# Reshaping a minibinder for a bacterial HEPN domain protein

The target is a bacterial RiboL-PSP-HEPN domain-containing protein: MPPPRITQKFIDNQSDAFIKDLHRAISLYEKICVNGYVLANDGIATRRISQPDSRDMTQFIFFEIAAKFEDFAKVMFQSEVRFLLKVTRAQADFVMGDADNGMNGKMGWGTPAMLTQRGKNLFGAESFFGALGNHIGPIAYKALMDAHTVRNRLAHSGGSAQTKFVKLLEGCGISINERQGMAVGRFLKDYPKKKPAGEKNFHAYIAAYETFAAKAKTELISRPA

The starting design is a 63-residue minibinder: DDRPEEFVRALRELVDWMEKRRKSSGRSSFDPDTYEKRLKKLEKIFSRYSDEFEEYIERQRRR

Computed backbone of the complex, before any changes:
């Protein structure tokens, strides 16, 4: 029995659902972190949300949307396996080495370099994943790499995640004094300092996630000739 | 002034959004303990702002 085909409609629906989640993340960020007004301690006056809380909320929103990106990337990768190899979902999971229903094999589907390497191995060097940087562009690809470094800093307490985050801060030109004790929320919300609010790292990474989704929608299974 | 109510509503939405992931976290690459710690911190912040807002509403009703 041939397995059900992956359709453009399925890809569109998955991409559109993730894009809605991206828009929700921006809306929550604006309402909570940028324009958040709270009651003062006297219960009468209003004040802006404190900067520490605003930064904490920024990283909570980013943490959730980064997790949703990984889920989306995995679904898109599995969809290409199923489309090109004409296999069932279970067979695609085996091909992908996904052992999430087992004890091992938690794969970082938010890692653009791993997506590219596996895409080349399974789909070829010109496929959407095999040439991801070419399909989404170098700016979006770098932003996805940086977003993954930030996500790892939030997800892991290990020194490797911190070291990579510090290297990201260095690459951004952030001084050694500012790098000391840099909270992820501050990096996302307030940097780069010279960019307007809509171009800070939080927005830049969300824009990269949206570029990935938009390009997957048009280029995952409907390649140009 | 609707802004404090809008803020509390937005926080509730965020908590709900993250709670859905916690229930399905077995399929995520995120460490469950790290996710739970962050969600508990968010819920503590939410409770503080929500309690302050509810006290404000009660005072307004007594006028």
């Amino acid at each position: 029995m041939p397995p059900p085909r992956i359709t453009q409609k399925f890809i569109d629906n998955q991409s559109d659902a993730f894009i809605k989640d991206l828009h929700r993340a921006i809306s929550l960020y604006e309402k909570i972190c940028v324009n958040g007004y709270v009651l003062a301690n006297d219960g009468i006056a209003t004040r802006r949300i404190s900067q520490p809380d605003s930064r904490d909320m920024t990283q909570f929103i980013f943490f959730e949307i980064a997790a949703k990106f990984e889920d989306f990337a995995k679904v898109m990768f599995q969809s290409e396996v199923r489309f090109l190899l004409k296999v069932t979902r279970a067979q695609a999971d085996f091909v992908m080495g996904d052992a999430d229903n087992g004890m091992n094999g938690k794969m970082g589907w938010g890692t653009p370099a791993m997506l590219t390497q596996r895409g080349k191995n399974l789909f070829g060097a010109e496929s959407f994943f095999g040439a991801l940087g070419n399909h989404i562009g170098p700016i979006a690809y770098k932003a996805l790499m940086d977003a993954h470094t930030v996500r790892n800093r939030l997800a892991h307490s290990g020194g490797s995640a911190q070291t990579k985050f510090v290297k990201l801060l260095e690459g951004c030109g952030i001084s050694i004094n500012e790098r000391q004790g840099m909270a992820v929320g501050r990096f996302l919300k307030d940097y780069p300092k010279k960019k307007p609010a809509g171009e800070k790292n939080f927005h830049a990474y969300i824009a990269a996630y949206e570029t990935f989704a938009a390009k997957a929608k048009t280029e995952l299974i409907s390649r140009p000739a | 002034d609707d802004r404090p109510e809008e803020f509390v509503r937005a926080l509730r939405e965020l908590v709900d959004w993250m709670e859905k992931r916690r229930k399905s976290s077995g399929r995520s690459s995120f460490d469950p303990d790290t996710y739970e710690k962050r969600l508990k911190k968010l819920e503590k912040i939410f409770s503080r702002y929500s309690d302050e807002f509810e006290e404000y509403i009660e005072r307004q009703r007594r006028r």

The site is mostly helical. The target's L28, I32, M57, F60, I61 and F63 form a hydrophobic surface, bordered by charged residues such as R24, D53, E64 and D71 and by a strand carrying Y37, V38 and L39. The binder lays two helices and their connecting loop across it.

Every structure and outcome here is computed, and none is measured. Each design is made from the best one so far, called the template, and compared with it.

## 1. D1->E, R21->E and L42->Y

Is the design with D1->E, R21->E and L42->Y predicted to be a stronger binder than the template, or a weaker one? Far weaker, and it cannot be placed reliably on the target.

In the template, the binder's R21 forms salt bridges with target E64 and D71, while its L42 rests against target M57 and F60. Glutamate could repel those acids and tyrosine could crowd the hydrophobic patch, but this design cannot separate the effects. The template stays.

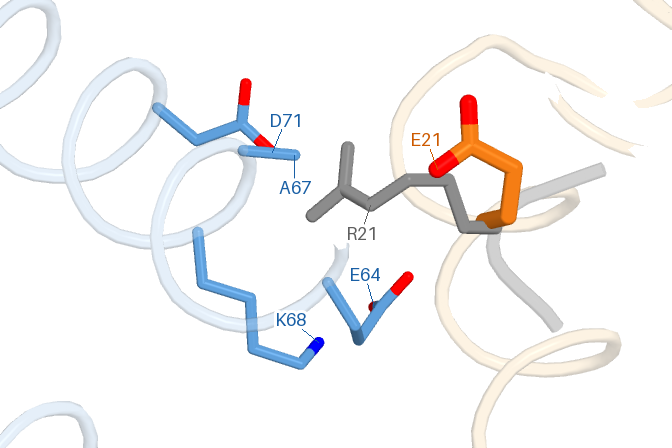
R21->E overlaid on the template's pose, with the old side chain gray, the new one orange, and target E64, A67, K68 and D71 blue. In every panel, a dashed line is a polar contact in that particular model; the discussion ignores those that don't recur across predictions.

## 2. I45->L

Does I45->L reduce the binder's affinity? No, predicted affinity increases.

Both side chains reach from the second helix to target M57, so no new partner explains the gain. Leucine may fit that methionine more comfortably, and it generally suits a helix better than isoleucine does. This design becomes the template.

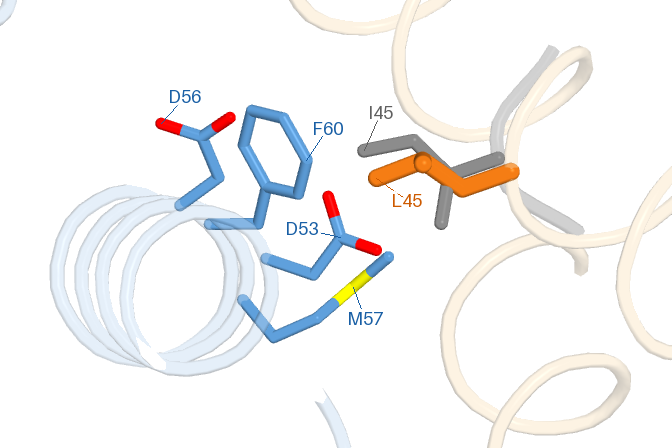
I45->L beside target D53, D56, M57 and F60.

## 3. F53->Y

How is predicted binding affected by F53->Y? Hardly at all.

On the binder's second helix, F53 makes no lasting contact with the target, and tyrosine only grazes target L39. The added hydroxyl seems to have little to do here, and the template keeps phenylalanine.

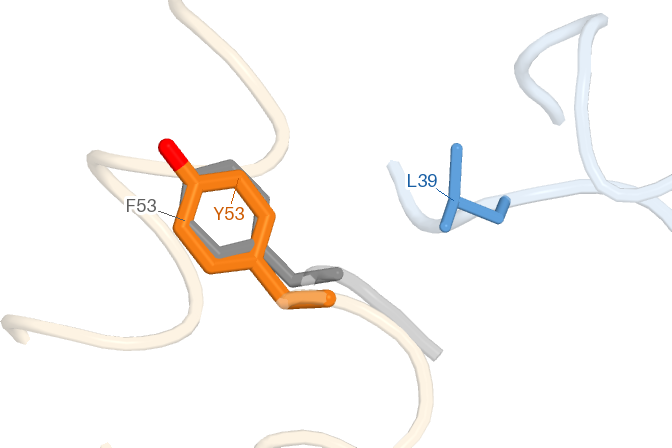
F53->Y beside target L39.

## 4. R21->H

Would you expect R21->H to loosen the binder's hold? Yes, the modelled hold loosens drastically, leaving no dependable pose.

This time the first-helix arginine changes alone. Histidine is shorter and mostly uncharged, so it probably cannot reproduce the salt bridges to target E64 and D71. A need for a long, positive side chain would also fit the glutamate result in design 1. R21 stays.

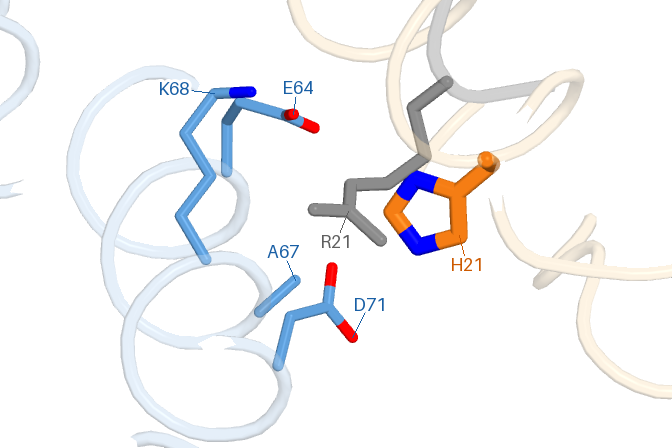
R21->H overlaid on the template's pose, near target E64, A67, K68 and D71.

## 5. D1->N, F7->Q and D31->T

Would a design with D1->N, F7->Q and D31->T bind better or worse than the template? Far worse, by prediction.

The binder's F7, on the first helix, nestles among target I32, G36, V38 and I49. Glutamine keeps G36 and hydrogen-bonds to the backbone of target Y37, but gives up the hydrophobic partners. Farther along, binder R21 loses its salt bridge to target D71.

Binder loop positions 1 and 31 have no steady contacts before or after, making F7->Q the likeliest cause, though it is not isolated. Nothing carries forward.

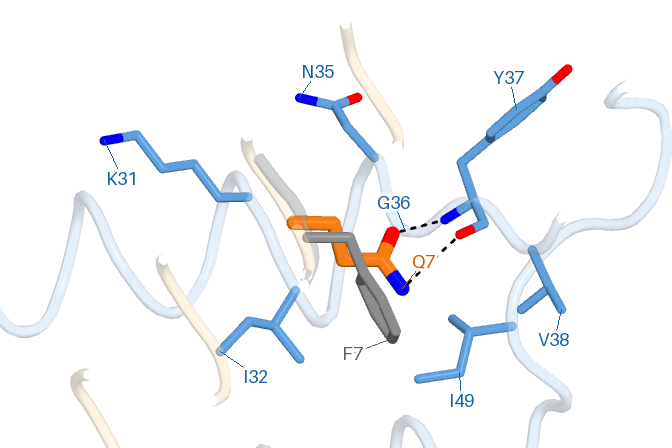
F7->Q among target I32, G36, Y37, V38 and I49.

## 6. R38->K, E52->I and F53->Y

R38->K, E52->I and F53->Y: keep or toss? Keep, because predicted binding improves.

All three sit on the second helix. Lysine preserves arginine's contacts with target F60 and L154, including the hydrogen bond to the L154 backbone, and adds target F63. The binder's I52 and Y53 both settle against target L39, which the glutamate only brushed and the phenylalanine did not steadily reach. Binder L11 loses contact with target I32.

Better cover for the hydrophobic L39 is a plausible benefit, but no single replacement can take the credit, and F53->Y alone made no real difference. All three join the template.

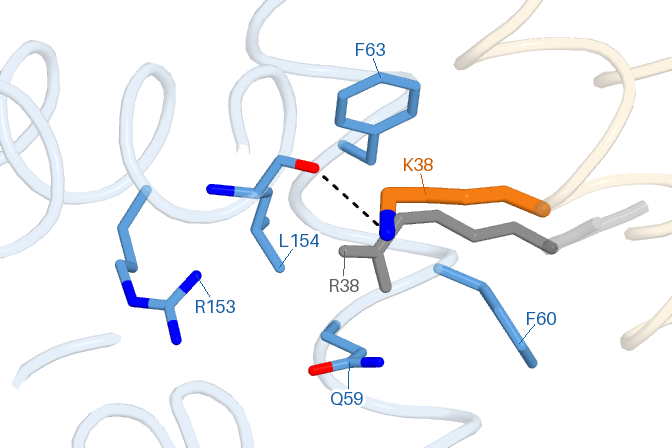
R38->K beside target F60, F63 and L154.

## 7. R27->S, L42->V and Y56->L

Which better describes the design with R27->S, L42->V and Y56->L, stronger or weaker? Much weaker in the prediction, with no trustworthy pose.

In the template, the binder's loop residue R27 has no steady partner, its L42 meets target M57 and F60, and its Y56 lies on target L39. Shrinking two packing residues together may leave the second helix poorly supported. The template is unchanged.

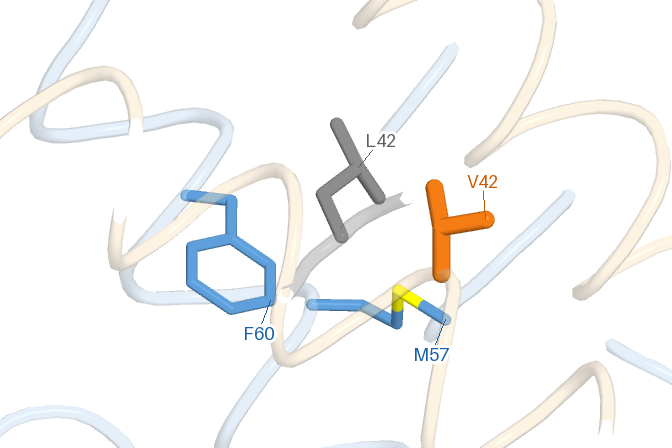
L42->V overlaid on the template's pose, near target M57 and F60.

## 8. P4->K, E13->Q and R59->L

Do P4->K, E13->Q and R59->L reduce affinity? Yes, computed affinity decreases.

Early in the first helix, proline touches target V38 and L39, whereas lysine touches L39 and T46. Neutral glutamine loses the salt bridge from binder E13 to target R24 and only skims R24 and L28. At binder position 59, leucine drops arginine's faint contacts with target D42 and G43. The lost charge pair may matter, but its share is unknown. All three are discarded.

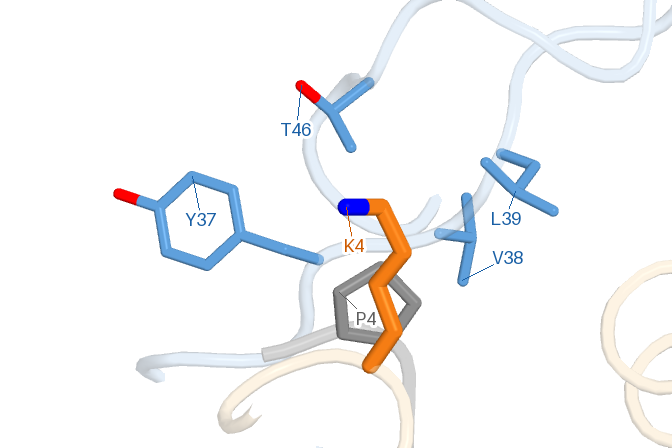
P4->K beside target Y37, V38, L39 and T46.

## 9. T34->V

What does T34->V do to predicted binding? Very little.

The binder's T34, on the second helix, touches target A155 and hydrogen-bonds to its backbone. Similarly shaped valine keeps the packing without the bond, suggesting that the bond adds little on balance. The template retains threonine.

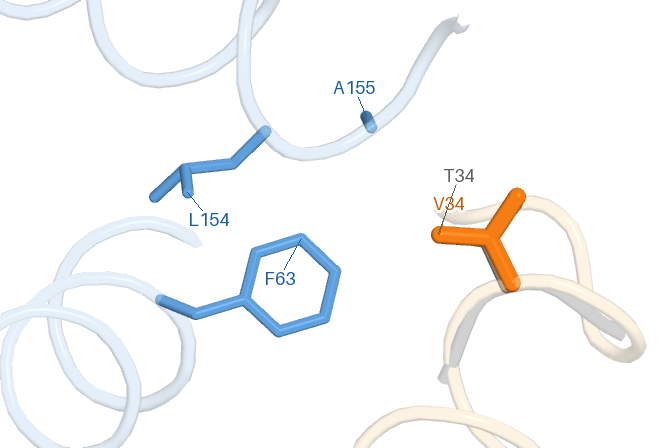
T34->V beside target F63, L154 and A155.

## 10. F7->L

Should we expect F7->L to loosen the binder's grip? Yes, the predicted loss is large, and the binder's placement becomes uncertain.

Leucine is hydrophobic too, but probably cannot span target I32, G36, V38 and I49 as the broad phenyl ring does. Together with glutamine in design 5, this suggests that size and shape matter here. F7 stays.

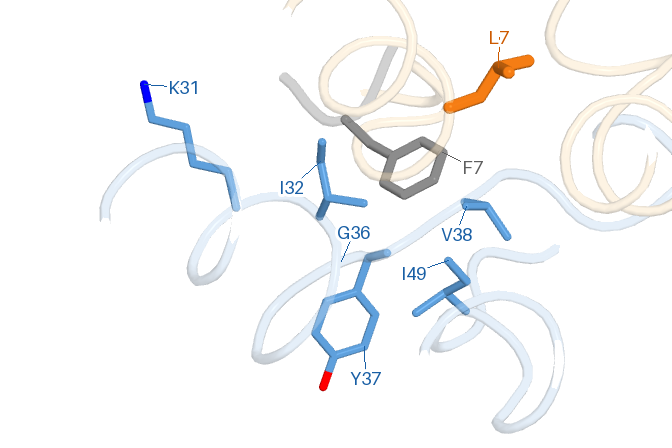
F7->L overlaid on the template's pose, among target I32, G36, V38 and I49.

## 11. D1->M

Would the D1->M design bind better or worse than the template? Neither, as it is predicted to bind about equally.

At the binder's N-terminus, aspartate just brushes target T46, while methionine leans on target L39. A contact from a presumably mobile chain end may be worth little. The replacement is not adopted.

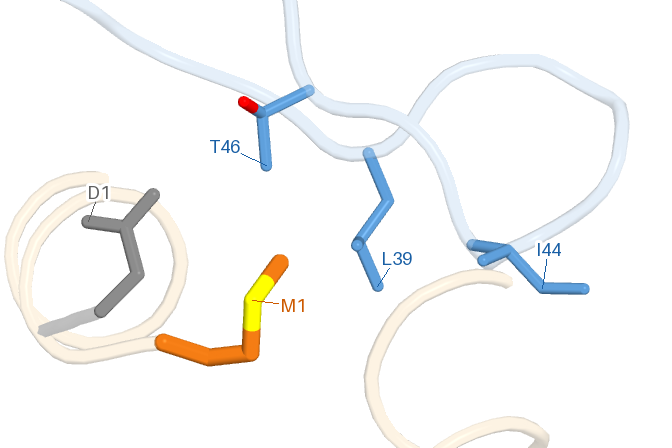
D1->M near target L39, I44 and T46.

## 12. L42->F

Is L42->F one to keep or toss? Toss, since modelled binding worsens.

Phenylalanine meets the same target residues as leucine, M57 and F60, but contacts change elsewhere. Binder R21 loses its salt bridge to target D71, binder F30 trades target A66 for A155, and binder L11 regains target I32. The larger ring may be nudging the binder into a less favorable fit.

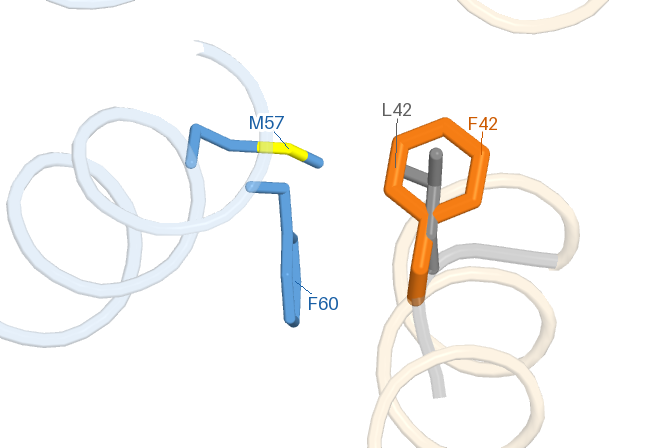
L42->F beside target M57 and F60.

## 13. E6->D, A10->G and L42->F

Do E6->D, A10->G and L42->F make a stronger binder or a weaker one? A far weaker one, according to the prediction.

Binder position 6 only grazes target K31 either way, and position 42 still meets target M57 and F60. The binder's A10, however, sits against target K31 and I32, which glycine scarcely reaches. The drop exceeds that of L42->F alone, perhaps because glycine removes a packing methyl group and, like aspartate, is less suited to a helix. The template stands.

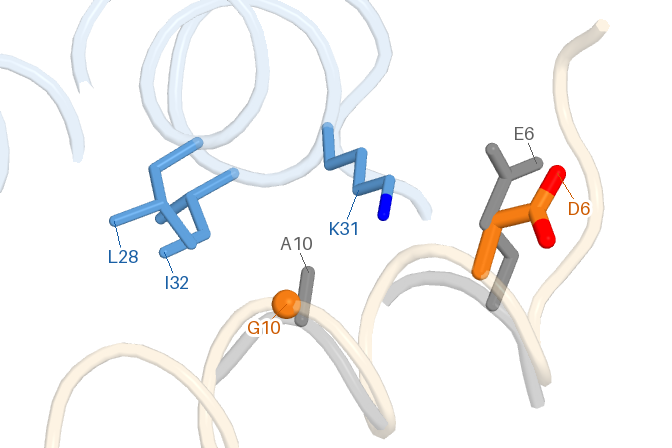
A10->G and E6->D near target L28, K31 and I32.

## 14. F7->L, L42->V and Y53->W

How does predicted binding respond to F7->L, L42->V and Y53->W? It falls sharply, and no reliable pose emerges.

F7->L alone already causes a large loss, so little can be learned about valine facing target M57 and F60, or tryptophan replacing the tyrosine on target L39. They do not rescue it, and none is kept.

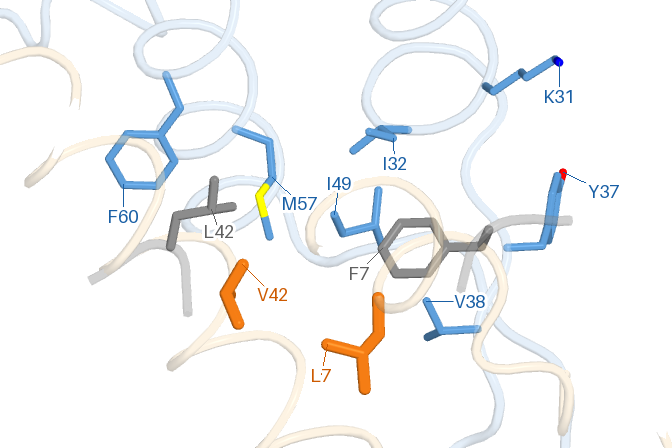
F7->L and L42->V overlaid on the template's pose, near target I32, V38, I49, M57 and F60.

## 15. D1->E, L42->V and R59->I

Would you expect D1->E, L42->V and R59->I to weaken the hold? Yes, the modelled hold is far looser.

Binder positions 1 and 59 lose only glancing contacts. Valine at 42 loses target F60 and hardly reaches M57. The pose shifts, and the binder's R3, L14 and M18 part from target Y37, L28 and E64, respectively. Valine is probably too short, although it is never tested alone. The template stays.

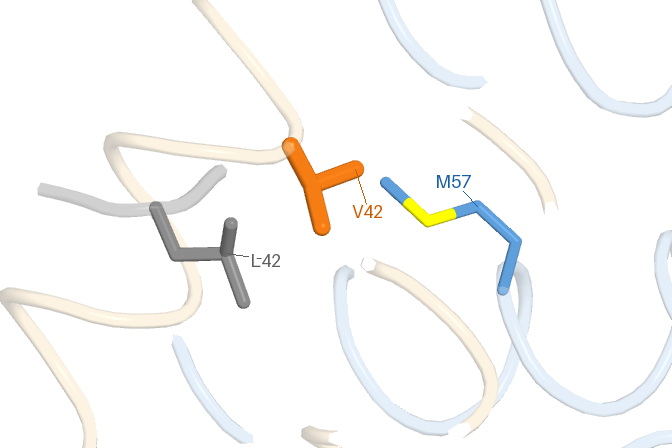
L42->V near target M57, with the old binder overlaid on the new pose.

## What this target wants

The best design overall is design 6, which carries R38->K, I45->L, E52->I and F53->Y and is predicted to bind better than the start: DDRPEEFVRALRELVDWMEKRRKSSGRSSFDPDTYEKKLKKLEKLFSRYSDIYEEYIERQRRR

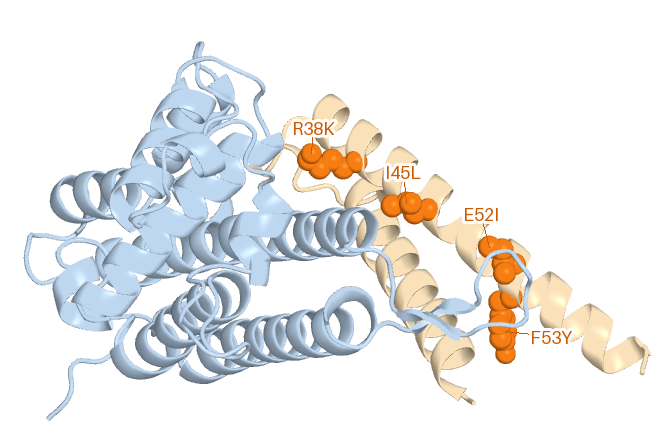
The final complex, with the target pale blue, the binder pale orange, and side chains that differ from the start as orange spheres.

On the binder's first helix, the predictions favor phenylalanine at 7 for the patch around target I32 and V38, and arginine at 21 for target E64 and D71. Grouped replacements give weaker support to alanine at 10 and to glutamate at 13, facing target R24. The binder's L14, W17 and loop residue F30 also pack broadly, but are never varied.

On the second helix, the predictions favor leucines at 42 and 45 against target M57, along with the combination of lysine at 38 with isoleucine at 52 and tyrosine at 53, the last two covering target L39. Binder positions 1 and 34 tolerate methionine and valine, respectively, without gain.

The predictions argue against a smaller or polar residue at 7, losing the positive charge at 21, and side chains bulkier or, probably, shorter than leucine at 42.